# Mutations in a minibinder against an archaeal ZPR1-type zinc finger protein

## Starting design

The starting design was a 92-residue minibinder modelled against an archaeal protein containing a ZPR1-type zinc finger domain.

Target: MLIQCPICKKGKLNFESRKHEIPYFGEVIETLVYCPICGYKHVDTLTFGEKEPVRYILKVSGEEDLKIRVVRSSRCRIKIPELGVTVTPGAYCEGFISNVEGVLCRIEDVVKFARRWNEKKANKLLLEIDKIKKGKKEIHLIFEDPTGNSAIISKKVRKEKLEI

Starting binder: MKKLSKKEIDQLADEMYEVQKKYADPENEKKYKAAVQKLVKKYGNLAKLFASFFVVFRNKDGSPTNNDKADEIVIGGFNPDLLKQVEKIQKN

The predicted pose of the binder on its target:
């Protein structure tokens, strides 16, 4: 079935998928949908079945921790209390396979755009994120996923049941 | 696709931000989607890309604010490439 691009309505969406086997987590299908005409793009992750609701808590304490792998489903809430940052699941949320640095970079891009509405707070956050990326500030990265389909892949992570 | 001037893109961004401040909480999802559809009517389908980008600054009590001493930032649409997509789409 060919699906029309929801943005330009002239292109037909291309669909690509890639299967990943992630140690200690399992199989994840990474999907990419894109329009070759206008450049619309959406990335997500799919897993098989639902797991137990889960919380992961990782203390990020230096540049080596930036490489720690993460899997995020579109239902995962991300929190960084030291920054006052919460990423909520929503109607257009993406899932992704990345690492701690990739999460921070995604937050940076959103914060840069938000300068237009709160420039001083946005700039303070960007400076704080830069310190984290340079290993000069410690934070806690928290994933909360009611579907159980997210994870922070590290021997140092704390894993808890997420109470509804 | 309707091509928006830079002024219209800025207006769309600001109007979408006000929608997000008003309807940020999950209980308002129906109202949020309805408000987004009004912006799609006004600005065209590009508004859908801005709706996938959700940002609110808040005080400790959860109320929205643009004060530089805001205690938190809540992000809903978490696709950083989308901002680059908006820019790219408008160049075409």
């Amino acid at each position: 079935m060919l699906i029309q691009c929801p943005i330009c309505k002239k292109g037909k969406l291309n669909f690509e998928s890639r299967k990943h086997e992630i140690p200690y987590f399992g199989e994840v299908i990474e999907t990419l949908v894109y329009c070759p005409i206008c450049g619309y793009k959406h990335v997500d992750t799919l897993t098989f079945g639902e797991k137990e609701p889960v919380r992961y808590i990782l203390k990020v304490s230096g540049e080596e921790d930036l490489k720690i792998r993460v899997v995020r489903s579109s239902r995962c809430r991300i929190k960084i209390p030291e920054l006052g940052v919460t990423v909520t699941p929503g109607a257009y949320c993406e899932g992704f396979i990345s690492n701690v640095e990739g999460v921070l970079c995604r937050i940076e891009d959103v914060v840069k755009f938000a300068r237009r509405w709160n420039e001083k707070k946005a700039n303070k956050l960007l400076l704080e994120i830069d310190k984290i990326k340079k290993g000069k500030k410690e934070i806690h990265l928290i994933f909360e996923d009611p579907t159980g389909n997210s994870a922070i892949i590290s021997k140092k992570v704390r894993k808890e049941k997420l109470e509804i | 696709m309707k091509k928006l001037s830079k002024k219209e893109i800025d207006q769309l961004a600001d109007e979408m931000y006000e929608v997000q401040k008003k309807y940020a909480d999950p209980e308002n999802e129906k109202k949020y989607k309805a408000a987004v559809q009004k912006l799609v009517k006004k600005y065209g389908n590009l508004a859908k890309l801005f709706a996938s980008f959700f940002v609110v600054f808040r005080n400790k009590d959860g109320s929205p604010t643009n004060n530089d001493k805001a205690d938190e930032i809540v992000i809903g649409g978490f696709n950083p490439d989308l901002l680059k997509q908006v820019e790219k789409i408008q160049k075409n």

The binder's second strand paired with the target's G84–T88 strand through I73 and I75, and the adjoining loop set F78 against target V87, F96, R106, I107 and V110. Binder D10, D14, Y17, F53 and F57 lined the target's helical surface, while M1, L49 and I89 gathered around target I7.

All structures and binding effects described here were computed, not measured. Each variant was built on the best design so far, termed the parent.

## N66K+N79H

Binder loop residue N66 had a backbone hydrogen bond to target N118, and N79 lay against target E94. The variant's predicted affinity was lower than the parent's. K66 made no stable contact and H79 only grazed target K41 and E94, so either loss may have contributed.

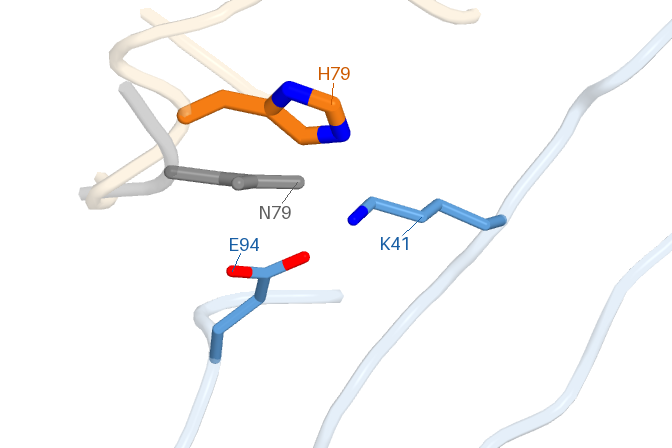
N79H beside target K41 and E94, with the old side chain gray, the new one orange and target residues blue. The close-ups each come from a single predicted structure, whose polar contacts are dashed; only those that persist from model to model count as bonds in the text.

## L49F+I73A+L83F+I89L

Binder L49 and I89 touched target I7, L83 touched target F113, and strand residue I73 packed against target V85 and L125. Modelled binding showed a large regression from the parent. A73 kept the strand's hydrogen bonds but lost its side-chain packing, whereas the other replacements kept their partners. An underfilled site at 73 was a plausible cause.

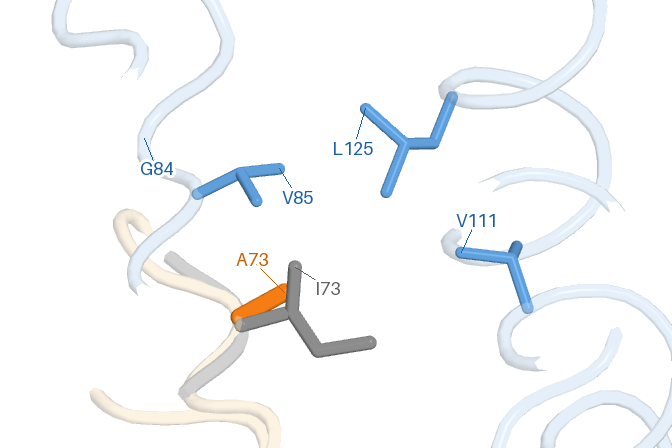
I73A with target G84, V85, V111 and L125.

## Y17H+F50R

These helical binder positions faced the target helix, Y17 resting on W117 and F50 skimming F113. One would expect this variant to bind about as tightly as the parent, which was retained. H17 still met target W117 and R50 packed on target F113, while some contacts near target I7 faded.

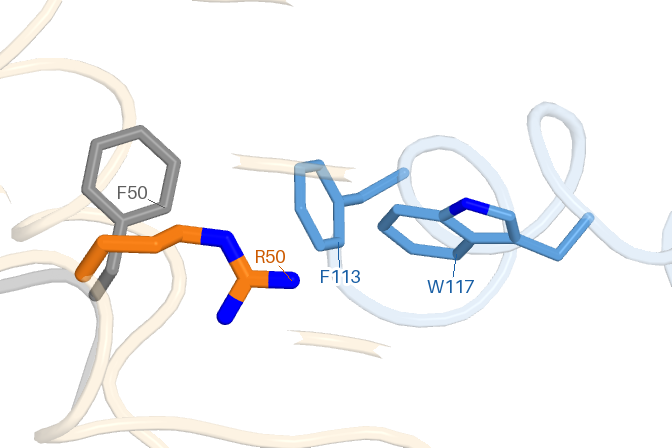
F50R with target F113 and W117.

## I73M+N79K

Binder I73 packed against target V85 and L125, and N79 against target E94. Predicted affinity was higher, and the variant became the parent. The longer, flexible M73 reached target V110 and V111 while keeping L125. K79 formed a salt bridge with target E94 and a hydrogen bond to the backbone of target K41. Either could explain the gain; a dependable positive charge may also suit this site better than the mostly neutral histidine tried earlier.

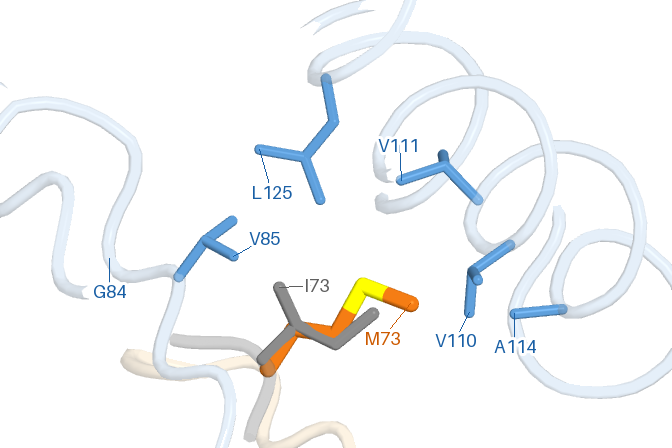
I73M with target V85, V110, V111 and L125.

## L49K+V55I+N67G+I75K

Binder L49 covered target I7 and Y40, V55 brushed the target helix, and N67 bonded through its backbone to target N118. I75, on the paired strand, packed against target V87 and V110. The prediction was a severe regression, and the variant could not be placed on the target with confidence. Lysines at two hydrophobic contacts probably carried a heavy cost, since burying charge strips it of water.

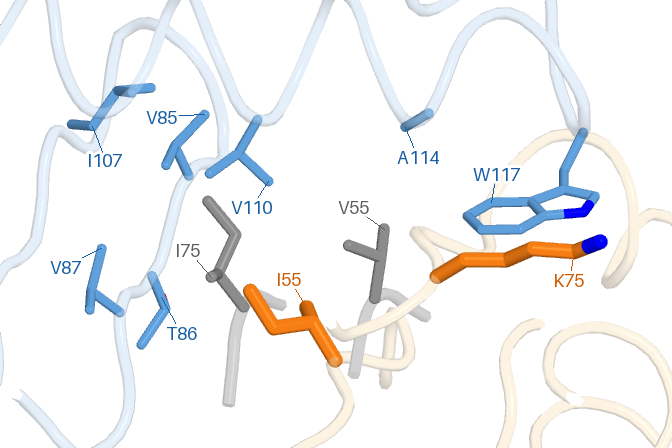
I75K and V55I laid onto the parent's pose, near target V87, V110, A114 and W117.

## F53M+N92A

Binder loop residue F53 contacted target V110 and F113, and terminal N92 touched target C38 and hydrogen-bonded to its backbone. This variant would be expected to bind more tightly, and it replaced the parent. M53 kept the same partners, and A92 stayed against target C38 without the hydrogen bond. Binder A13 and V55 gained packing on the target helix, perhaps because flexible methionine allowed a closer fit.

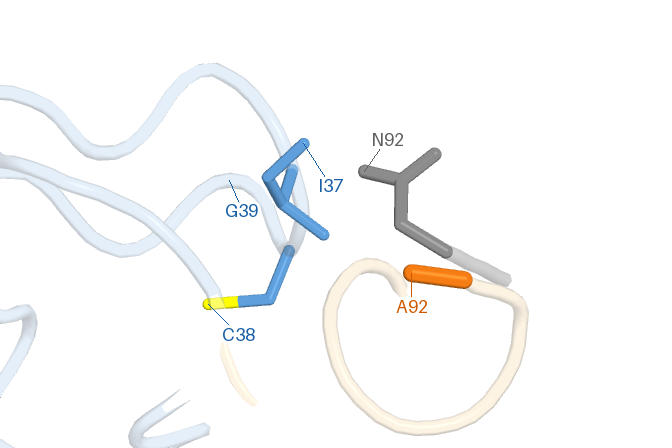
N92A with target I37, C38 and G39.

## M1L+A13F+L49V+F78W

Binder M1 touched target I7 and C8, A13 touched target W117, and L49 touched target Y40. F78 occupied the site around target V87, F96 and V110. Predicted affinity fell far below the parent's. W78 lost target V110, F13 moved to target F113 and R116, and V49 exchanged target Y40 for I7; L1 kept its partners. The larger rings may have fitted poorly, though neither was tested alone.

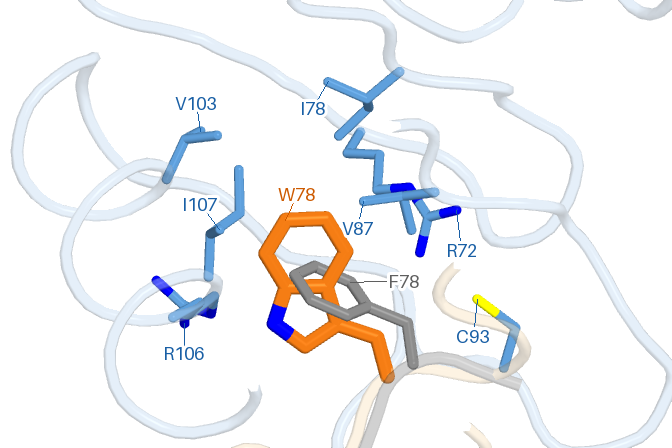
F78W with target I78, V87, R106 and I107.

## L46Q+I75L

Binder L46, in the third helix, grazed target I7, while I75 packed against target V87 and V110. Modelled binding regressed from the parent. Q46 had no lasting contact. L75 preserved strand pairing and packing, but binder M73 lost target V110. Altered branching at 75 or added polarity at 46 may have been responsible.

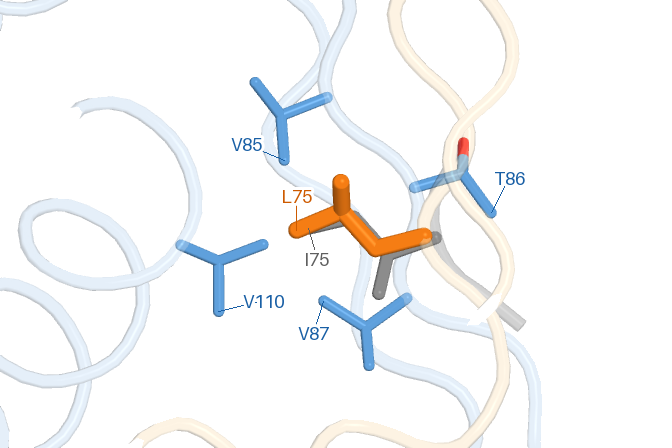
I75L with target V85, T86, V87 and V110.

## F57R+F78P

Binder F57, on the first strand, lay against target A114, N118 and K121; F78 lay against target V87, F96 and their neighbors. One would expect much weaker binding than the parent's. The pose shifted, R57 only brushed target G84 and V85, and P78 made no stable contact. Removing both aromatic side chains probably left the binder poorly anchored.

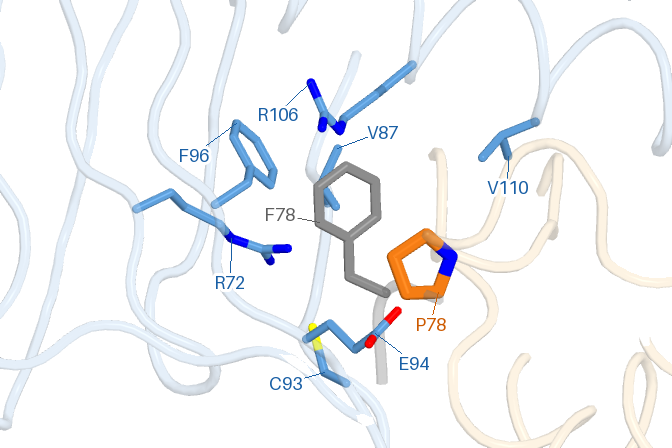
F78P with target V87, F96, R106 and V110.

## M1G+D14R

Binder M1 contacted target I7 and C8. D14, in the first helix, formed a salt bridge with target R116 and a hydrogen bond to target W117. Affinity was predicted to be lower. G1 lost its contacts, and R14 scarcely reached target R116. Both the missing side chain and the placement of arginine opposite arginine could have weakened the interface.

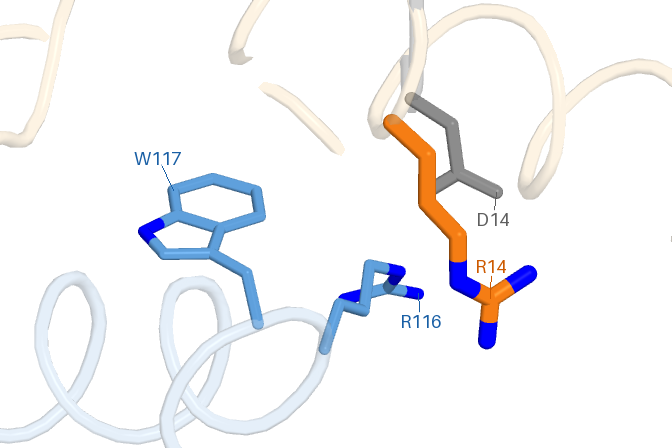
D14R with target R116 and W117.

## M53F+D68E

Binder M53 packed against target V110 and F113, and loop residue D68 formed a salt bridge with target K120. The computed result was a regression from the parent. Both replacements kept those partners, but binder D10 and A13 lost packing on the target helix. This reversed gains seen when M53 was introduced, suggesting that methionine fitted better here.

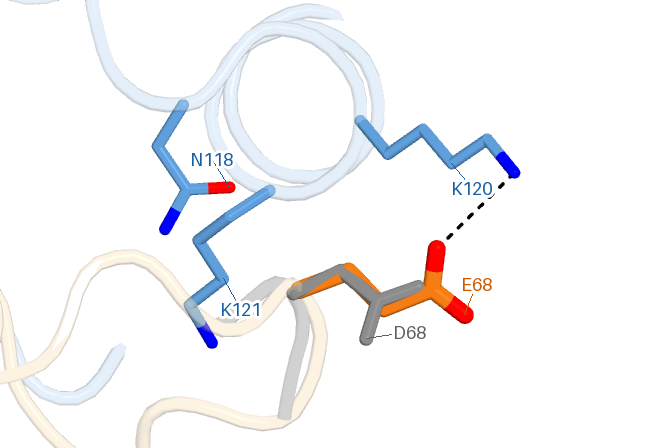
D68E with target N118, K120 and K121.

## L46I+F54P+D68E+M73L

Binder L46 grazed target I7, and loop residue F54 had no stable target contact. D68 paired with target K120, and M73 reached target V110, V111 and L125. This variant would be expected to bind more tightly, and all its mutations were carried forward.

The longer E68 bridged to both target K120 and K124, and binder E29 and Y32 gained contacts with target A91 and Y92. L73 retained strand pairing and target L125, while I46 and P54 made little or no contact. Proline might have stiffened its loop. Since D68E had also appeared in a variant predicted to be weaker, the gain could not be assigned to it alone.

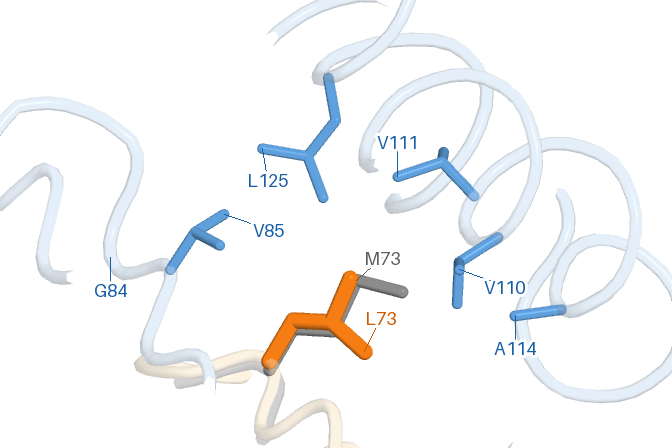
M73L with target V85, V110, V111 and L125.

## M1F+K48R+I75L+D81Y

Binder M1 brushed target I7 and K48 packed on it. I75 contacted target V87, I107 and V110, and D81 bonded through its backbone to target D109. Predicted affinity was far lower than the parent's. F1 met target C8, R48 lost contact, and Y81 packed on target D109 without the bond. L75 lost target I107 and a hydrogen bond to target T88, again hinting that isoleucine's shape suited this position.

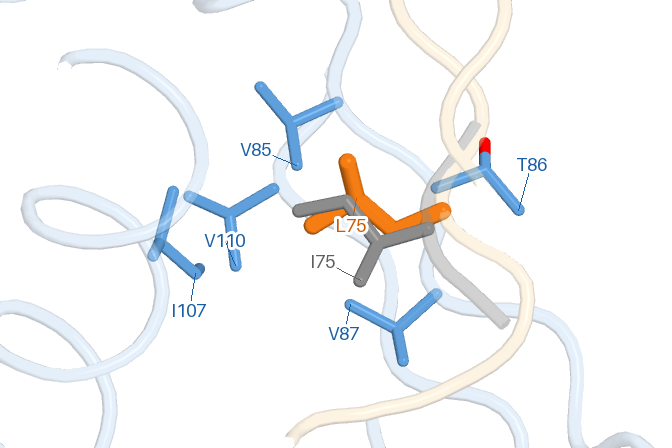
I75L with target V87, I107 and V110.

## P26L+L49F+L73F+I89F

Binder P26 skimmed target T88 and P89, L49 and I89 flanked target I7, and L73 touched target L125. Modelling indicated a regression. L26 remained peripheral, and the phenylalanines kept or extended their contacts, F73 adding target V110, V111 and A114. However, binder V55 lost target V110 and A114, so the added bulk may have displaced existing packing.

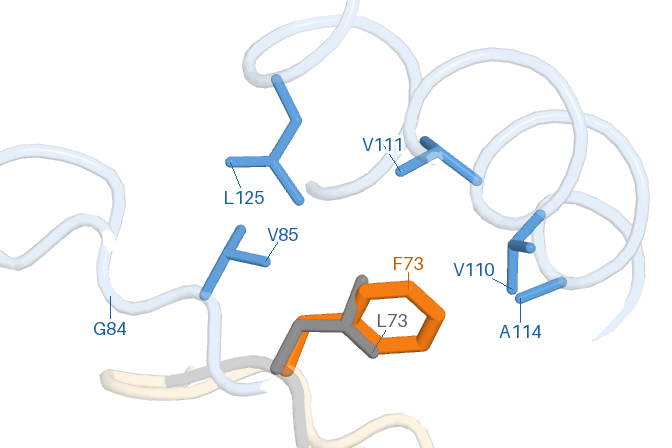
L73F with target V110, V111, A114 and L125.

## Y17R+E29Y+E68S+K88E

Binder Y17 rested on target W117, E29 touched target A91, and K88 grazed target C38. E68 paired with target K120 and K124. One would expect this variant to bind much more weakly than the parent. S68 lost both salt bridges and Y29 lost contact, while R17 and E88 kept their partners. Removing the acid from a lysine-rich patch probably contributed.

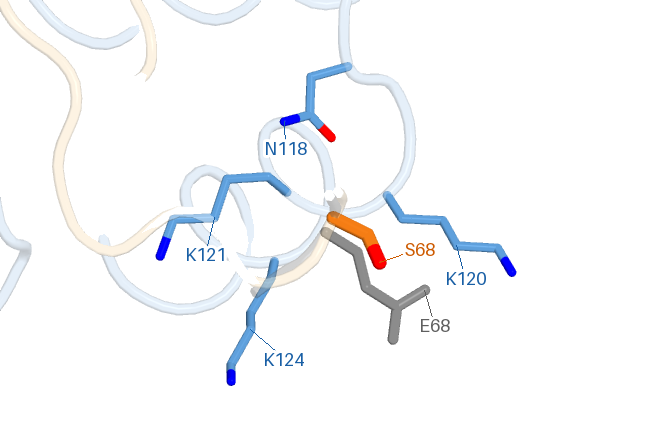
E68S with target K120, K121 and K124.

## Resulting design

The best design carried L46I+F53M+F54P+D68E+I73L+N79K+N92A relative to the start. It was predicted to bind far better, with a confidently modelled interface.

Final binder: MKKLSKKEIDQLADEMYEVQKKYADPENEKKYKAAVQKLVKKYGNIAKLFASMPVVFRNKDGSPTNNEKADELVIGGFKPDLLKQVEKIQKA

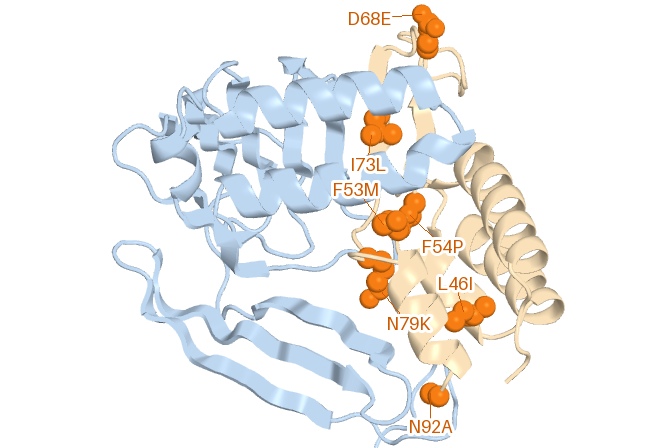
The final complex, with the target pale blue, the binder pale orange and side chains that differ from the start as orange spheres.

## What the predictions favor

The predictions favored a binder strand paired with target G84–T88 and supported by closely fitted hydrophobic side chains. These were leucine or methionine at binder 73, isoleucine at 75 and phenylalanine at 78. Binder M53 and F57 covered the target's helical surface, and L49 and I89 covered the region around target I7.

Around this core, the favored designs matched the target's charges: binder K79 faced target E94, binder E68 faced target K120 and K124, and aspartates at binder 10 and 14 lay near target R116 and W117.

Changes to avoid, on this evidence, were charges at hydrophobic contacts such as binder 49, 57 and 75, loss of side-chain volume at 73 or 78, and loss of the acids at 14 or 68. Bulkier rings at 49, 73 or 78 also appeared only in variants predicted to bind more weakly. Because every variant combined mutations, these preferences for individual positions remain inferences.